Q: The target is a cysteine proteinase inhibitor from Chenopodioideae: MRRRSICSAQPTKNLGGLQPVEPTNPKIQEIAAWAVEEHNKEQGTCLEYEKVLKAEQQVVAGMMYYIELEAANGCLMNKYFAKVFDQSWTQTRKLEEFKCMRQDNERIAIAN

The starting nanobody, numbered sequentially along its chain, is: QVQLQESGGGLVQAGGSLRLSCAASRSLSEFLAMNWYRQPPGMQRELVATILSNGKAFYADSVKGRFTISRDRARNTVYLQMNSLKPEDTGVYYCNAERRSGGSGYAPEYWGQGTQVTVSS

Backbone model:
Amino acid sequence: MRRRSICSAQPTKNLGGLQPVEPTNPKIQEIAAWAVEEHNKEQGTCLEYEKVLKAEQQVVAGMMYYIELEAANGCLMNKYFAKVFDQSWTQTRKLEEFKCMRQDNERIAIAN
Amino acid sequence: QVQLQESGGGLVQAGGSLRLSCAASRSLSEFLAMNWYRQPPGMQRELVATILSNGKAFYADSVKGRFTISRDRARNTVYLQMNSLKPEDTGVYYCNAERRSGGSGYAPEYWGQGTQVTVSS
């Protein structure tokens, strides 16, 4: 019988890269909606989630989601970036980052 | 505690239709999302459809155009209308609910016991 190093207490470093995810993927949609609601609760805002523009994910000890989304702020549709950690086996989810992506980054063709 | 009860599974010929129901013991307004997963024989559970609290629905590519998720908030029930069924749709279908966040760091979800769908060729 061969001894395997499986028994060693070696931490596993996640080296996975970012992988694109379809914006219409139902998991991404759920994570994005959650991120908007969590931001609203933490900051006292009333953003209304609209849709995902772009998403990527990365395997860590769980999953890290990087999501560009649109949400309404009153009558205005604004673009936001959300970074969400999700670890399903502990039912842990954290909003790591949420920020408005003003079009000074790219756009909003209207020019703010 | 949240209880979810699925119903409506059964045996159906390819090309047929079924409607699954998931009755929740709590108001649907307490949930961020209601989801349908399925577990094909010998495979891992996969997300099939989600309906968000704002009413928008999203689907896995394998079921788009054939399945429709909907809800009846008065009856605290979520439905999955499955049309044009294929043998590949065979599996145990689970209702899943994600509670609205009570704060950062915890995202509770709840599962039903599942209902069998078998699509014969």

All structures and binding effects here are computed, not measured.

What does S101I/Y106Q/A107T do in the binder's CDR3?

A: It scores far below the starting design, which stays. Originally, Ser101 hydrogen-bonds to the target's Glu38, Tyr106 rests against target Gln91, and Ala107 pairs backbones with that same strand residue. Isoleucine cannot make serine's side-chain bond, and branched threonine may crowd the strand. The variant has no reliable placement, so these remain guesses.

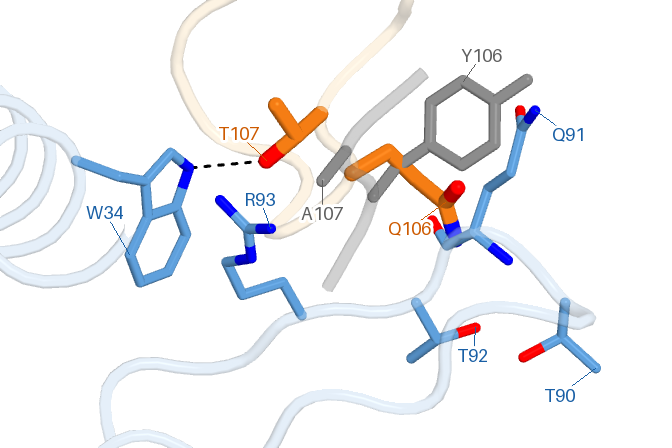
A107T and Y106Q near target Trp34, Gln91 and Arg93, with old side chains gray, new ones orange and target residues blue. Dashes in these pictures mark polar contacts in a single prediction; some don't hold up in repeat predictions, and the text doesn't count them.

Q: How does Y59V/G102T fare?

A: It outperforms the start in silico and becomes the best design so far. Before and after, CDR2 position 59 only grazes the target's Thr24 and Pro26, and CDR3 position 102 its Lys41. The contacts don't explain the gain.

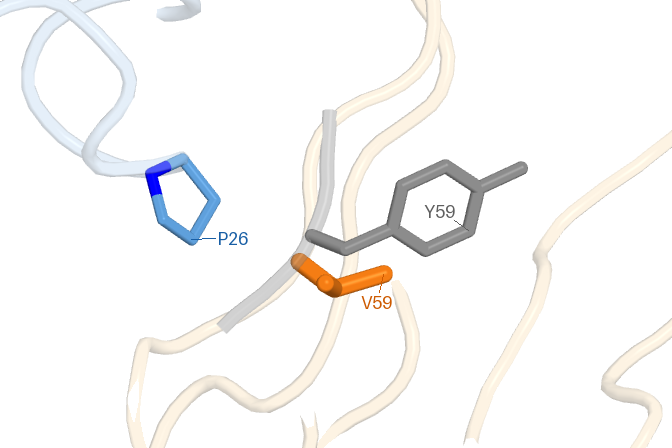
Y59V beside target Pro26.

Q: With those carried forward, what about L52I/K56R/G105P?

A: This variant is far less likely to bind, by the model, and is dropped. In CDR2, Leu52 lies against target Ala33 and Tyr49, and Lys56 forms a salt bridge with target Glu50. In CDR3, Gly105 shares a backbone hydrogen bond with target Arg93. Proline lacks an amide hydrogen and restricts the backbone, making it a plausible cause, though untested alone.

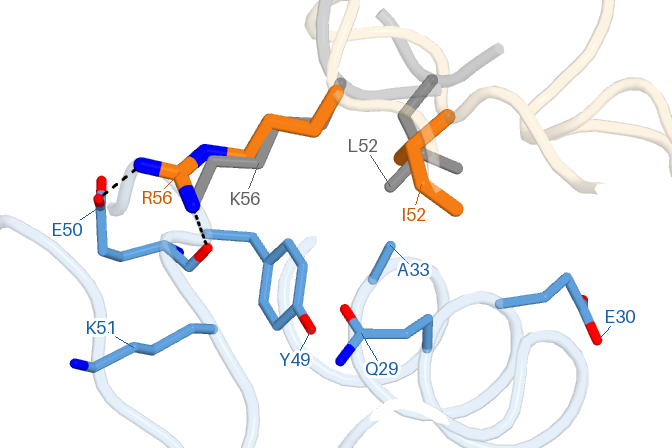
L52I and K56R near target Ala33, Tyr49 and Glu50.

Q: And T102D/G105Y?

A: The pair scores far below the best design so far, with no dependable pose. The binder's Thr102 is peripheral, whereas its Gly105 sits directly against the target's strand. A large ring there may disturb the backbone bond to Arg93.

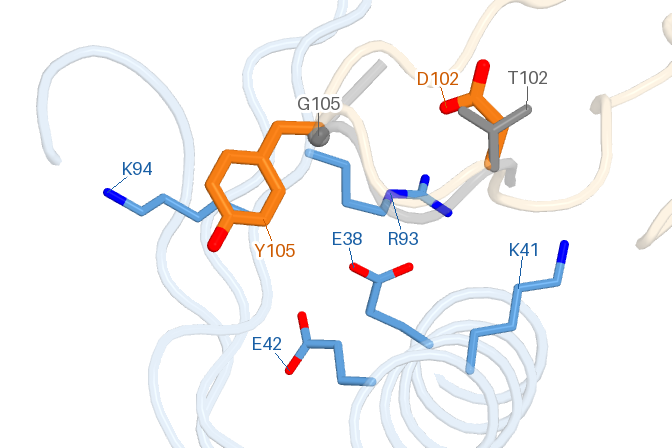
G105Y and T102D near target Glu38, Lys41 and Arg93.

Q: What happens with R100N/G105Y/Y106H?

A: It underperforms heavily in silico and is set aside. Besides replacing the glycine, it removes the charge with which binder Arg100 pairs with Glu37 on the target's helix. It also changes Tyr106, which in the best design so far hydrogen-bonds to target Gln91. Any of these could contribute.

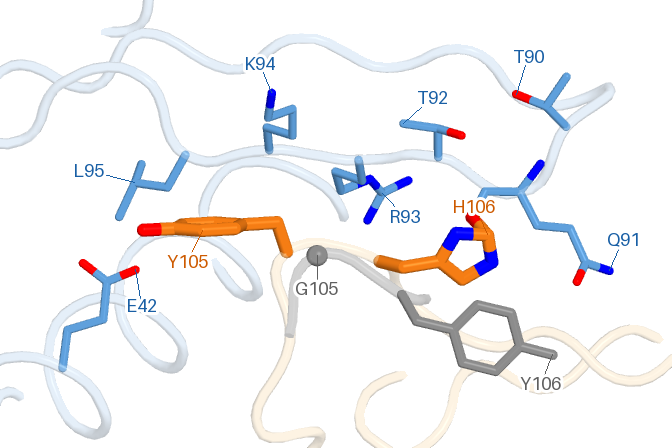
G105Y and Y106H near target Gln91, Thr92 and Arg93.

Q: How about S53H/R100N/A107S?

A: By the model, binding is much less likely, so none is kept. Ser53 in CDR2 only brushes target Glu37, but neutral asparagine cannot replace Arg100's salt bridge to it. Serine also puts a polar group where the binder's Ala107 nestles against target Arg93.

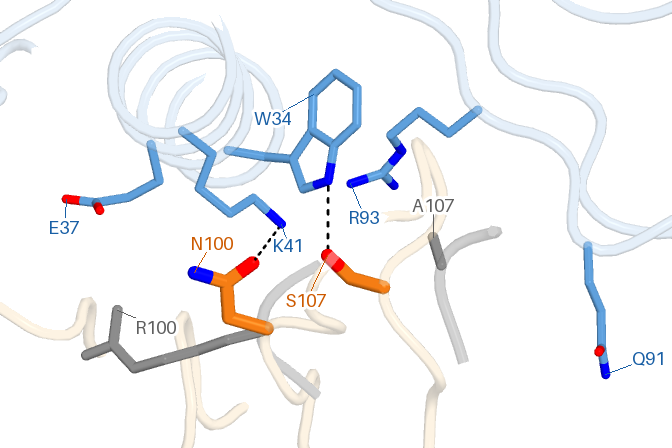
A107S and R100N near target Glu37, Gln91 and Arg93.

Q: What comes of L32Y/F58Y?

A: It falls far below the best design so far in score. Leu32 in CDR1 fits against the target's helix at Ala33, Trp34 and Glu37, and Phe58 in CDR2 covers target Thr24, Pro26 and Gln29. The model cannot settle the variant in place, perhaps because these patches lack room for a larger, more polar side chain.

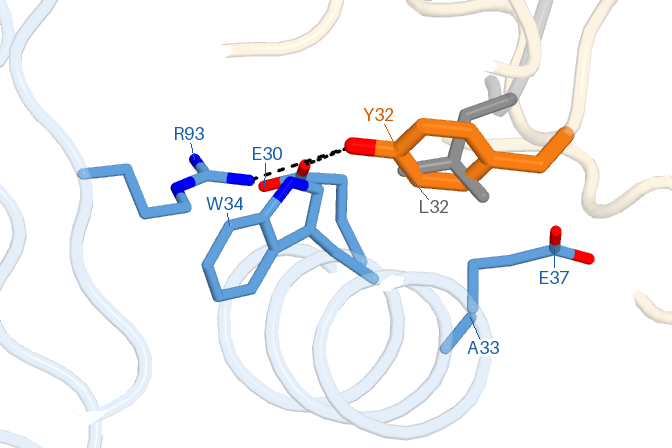
L32Y near target Ala33, Trp34 and Glu37.

Q: What is the result of K56I/Y106N?

A: It underperforms by a wide margin in silico and is discarded. The binder's Lys56 engages both the side chain and backbone of target Glu50, which isoleucine's hydrocarbon side chain cannot do. Tyr106's contact with target Gln91 is altered too, so the lysine's share is uncertain.

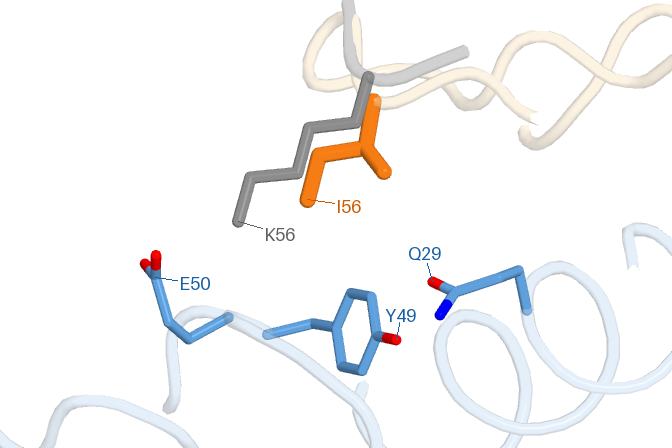
K56I near target Tyr49 and Glu50, with the variant laid onto the earlier design's pose.

Q: And K56I/G103L/Y106F?

A: This scores far below the best design so far as well. Phenylalanine keeps Tyr106's ring without its hydroxyl, and leucine adds bulk where binder Gly103 skims target Glu38 and Lys41. Losing the salt bridge to target Glu50 is common to both K56I variants, which suggests that it matters.

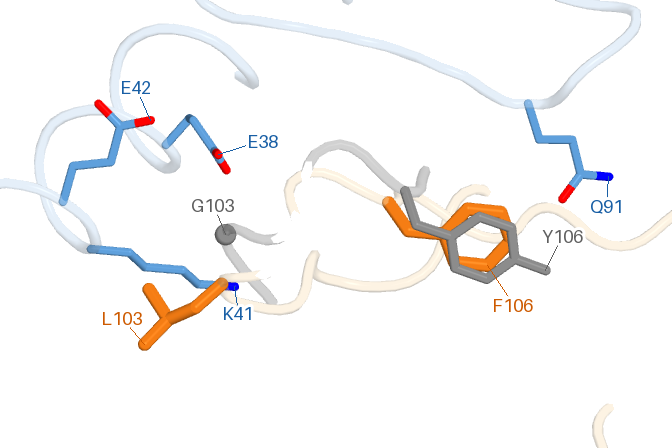
G103L and Y106F near target Glu38, Lys41 and Gln91, with the variant overlaid on the earlier pose.

Q: What does L32K/R100W/T102W give?

A: A variant far less likely to bind, by the model, and not retained. Lysine brings a charge to binder Leu32's largely nonpolar spot by target Ala33 and Trp34. Tryptophan at 100 cannot form the salt bridge to target Glu37, and the one at 102 adds bulk at the rim. No trustworthy pose separates these effects.

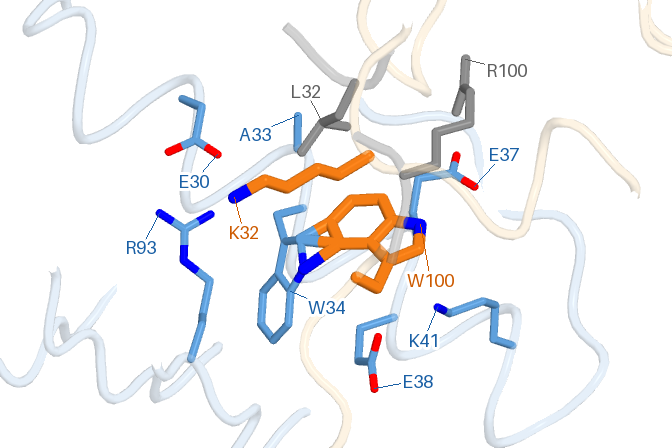
L32K and R100W near target Ala33, Trp34 and Glu37.

Q: Where does F58S/R100K/A107Q land?

A: Far below the best design so far in score. Lysine preserves the binder's charge at 100, but serine removes the ring covering target Pro26, and glutamine may be too long for Ala107's place against target Arg93. Whether lysine alone would serve remains open.

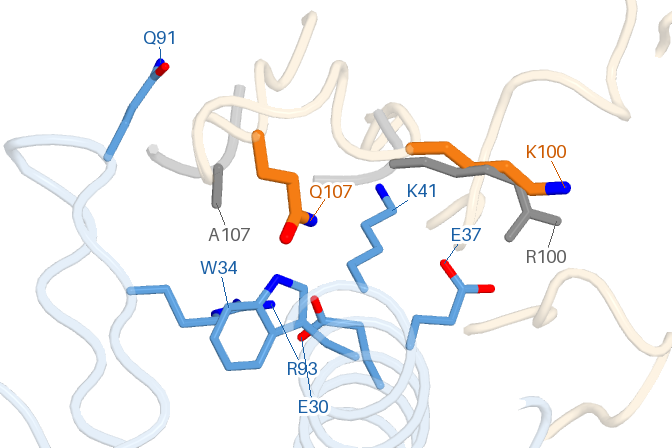
A107Q and R100K near target Glu37, Gln91 and Arg93, with the variant placed on the earlier pose.

Q: What about L52S/S104P/E109D?

A: In silico it underperforms badly, leaving the best design so far unchanged. Serine is too small to reproduce binder Leu52's hydrophobic contact with target Ala33 and Tyr49. The binder's Ser104 and Glu109 make only glancing contacts, though proline could reshape CDR3.

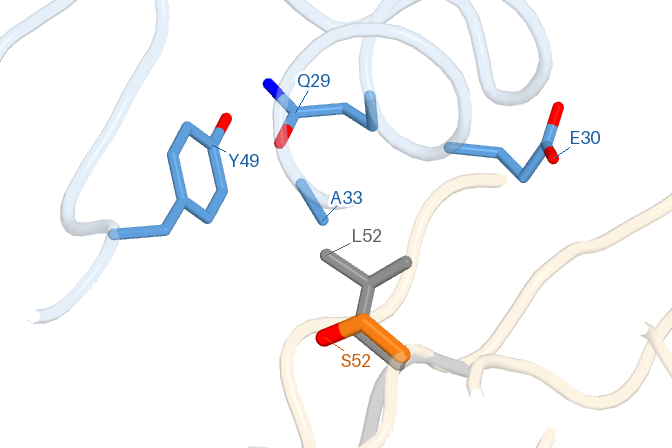
L52S near target Ala33 and Tyr49, with the variant superimposed on the earlier pose.

Q: How does E98R/Y106L/E109A do?

A: It scores far above the best design so far and takes its place. Glu98 in CDR3 formed a salt bridge with target Arg93 but sat against the like-charged target Glu30. Arg98 pairs with Glu30 instead, although it lies near the target's positive Lys27 and Arg93. The binder's Asn35 also gains a hydrogen bond to Glu30, and its Ser101 gains bonds to target Glu37 and Glu38.

Leu106 gives up tyrosine's bond to target Gln91, which is evidently dispensable here, while Ala109 bonds to Gln91 through its backbone. Relieving the repulsion at Glu30 is a plausible reason for the gain, but no swap is isolated.

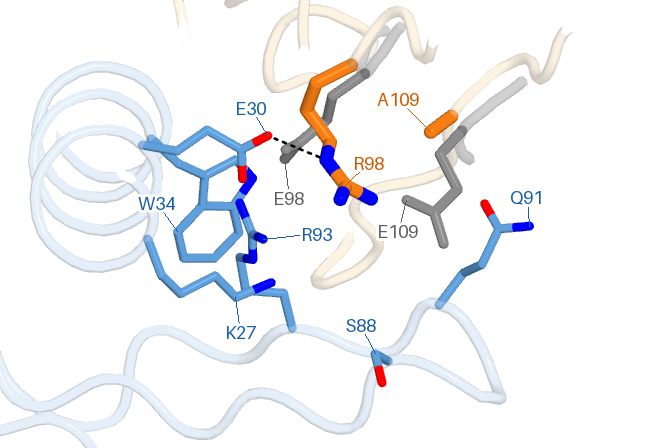
E98R and E109A near target Lys27, Glu30, Gln91 and Arg93.

Q: On that background, what does S101I/T102S do?

A: It scores below the best design so far and is not kept. Binder Ser101 fitted against target Glu37 and Glu38, hydrogen-bonding to both, whereas Ile101 has only a backbone bond to target Lys41. Position 102 stays peripheral. Binder residues 103 to 105 find new hydrogen bonds, but Asn35 loses its bond to target Glu30 and Arg98 fits less closely there. The larger side chain may be displacing the loop.

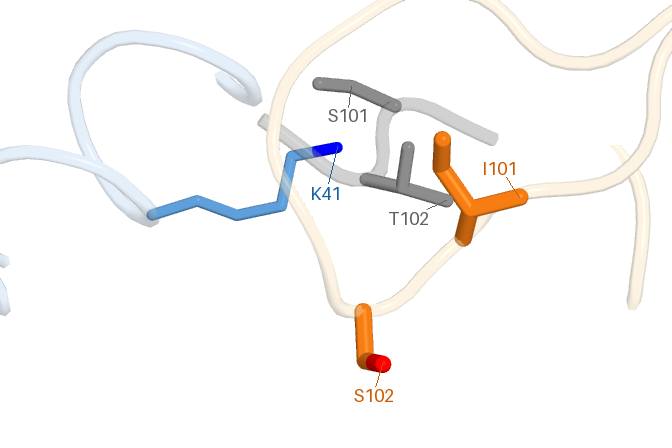
S101I and T102S near target Lys41, with the old binder laid onto the new pose.

Q: And S101A/T102D/A109E?

A: This one is more likely to bind, by the model, and becomes the best design so far. Binder Ala101 loses serine's bonds to target Glu38 but keeps the backbone bond to Glu37 and tucks against Trp34, suggesting that small size matters more than the hydroxyl. The restored Glu109 keeps the backbone bond to target Gln91 and now leans against it too. Asp102 remains at the edge, and its presence here points to G105Y as the likelier problem in the earlier pair.

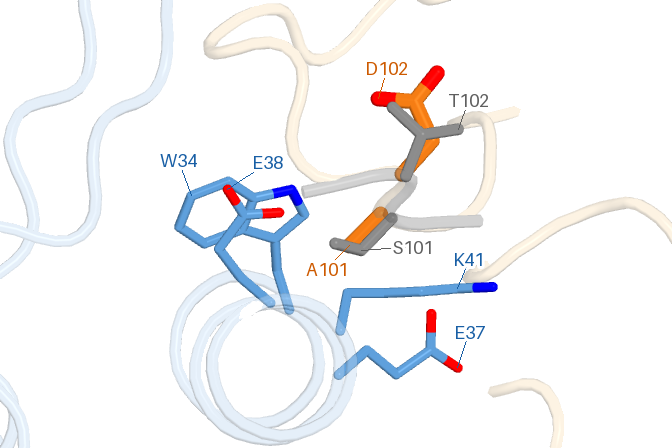
S101A and T102D near target Trp34, Glu37, Glu38 and Lys41.

Q: What happens with F58H/A101H?

A: It underperforms sharply in silico and is dropped. Binder His58 gains a hydrogen bond to target Gln29 but loses contact with Thr24. His101 bonds to target Glu38 but leaves Trp34 and Glu37. Three other hydrogen bonds disappear: binder Asn35 to target Glu30, Gly103 to Glu38, and Gly105 to Arg93. As with isoleucine, bulk at 101 may push CDR3 out of position, though His58 could contribute.

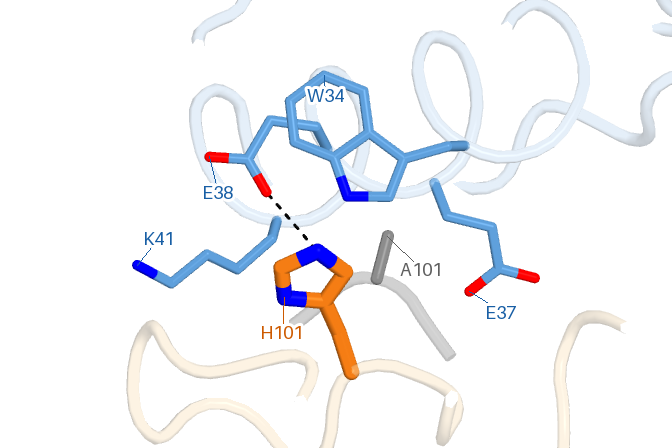
A101H near target Trp34, Glu37, Glu38 and Lys41, with the old binder laid onto the new pose.

Q: Which design is best overall?

A: The one carrying Y59V/E98R/S101A/G102D/Y106L, which scores far above the start and has a confidently predicted interface: QVQLQESGGGLVQAGGSLRLSCAASRSLSEFLAMNWYRQPPGMQRELVATILSNGKAFVADSVKGRFTISRDRARNTVYLQMNSLKPEDTGVYYCNARRRADGSGLAPEYWGQGTQVTVSS

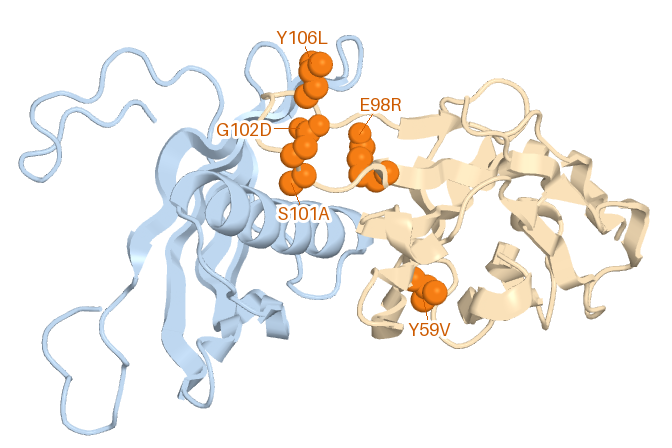
The final complex, with the target pale blue, the binder pale orange and side chains that differ from the start as orange spheres.

Q: What does this target want from a binder?

A: The predictions favor nonpolar contact with its helix and the neighboring Tyr49, supplied by binder Leu32, Leu47, Leu52 and Phe58. They also favor positive side chains facing its glutamates: Arg98 at Glu30, supported by Asn35, Arg100 at Glu37, and Lys56 at Glu50. Binder position 101 does best small, fitting against target Trp34, Glu37 and Glu38. Compact Gly105 and Ala107 pair backbones with the target's strand at Arg93 and Gln91, while binder positions 59, 102, 106 and 109 accept some change.

The predictions argue against an acid facing Glu30, bulk at 101, 105 or 107, loss of the salt bridges at 56 and 100, and reshaping the nonpolar contacts at 32, 52 and 58. Since every variant combines swaps, these preferences are inferred from patterns across them.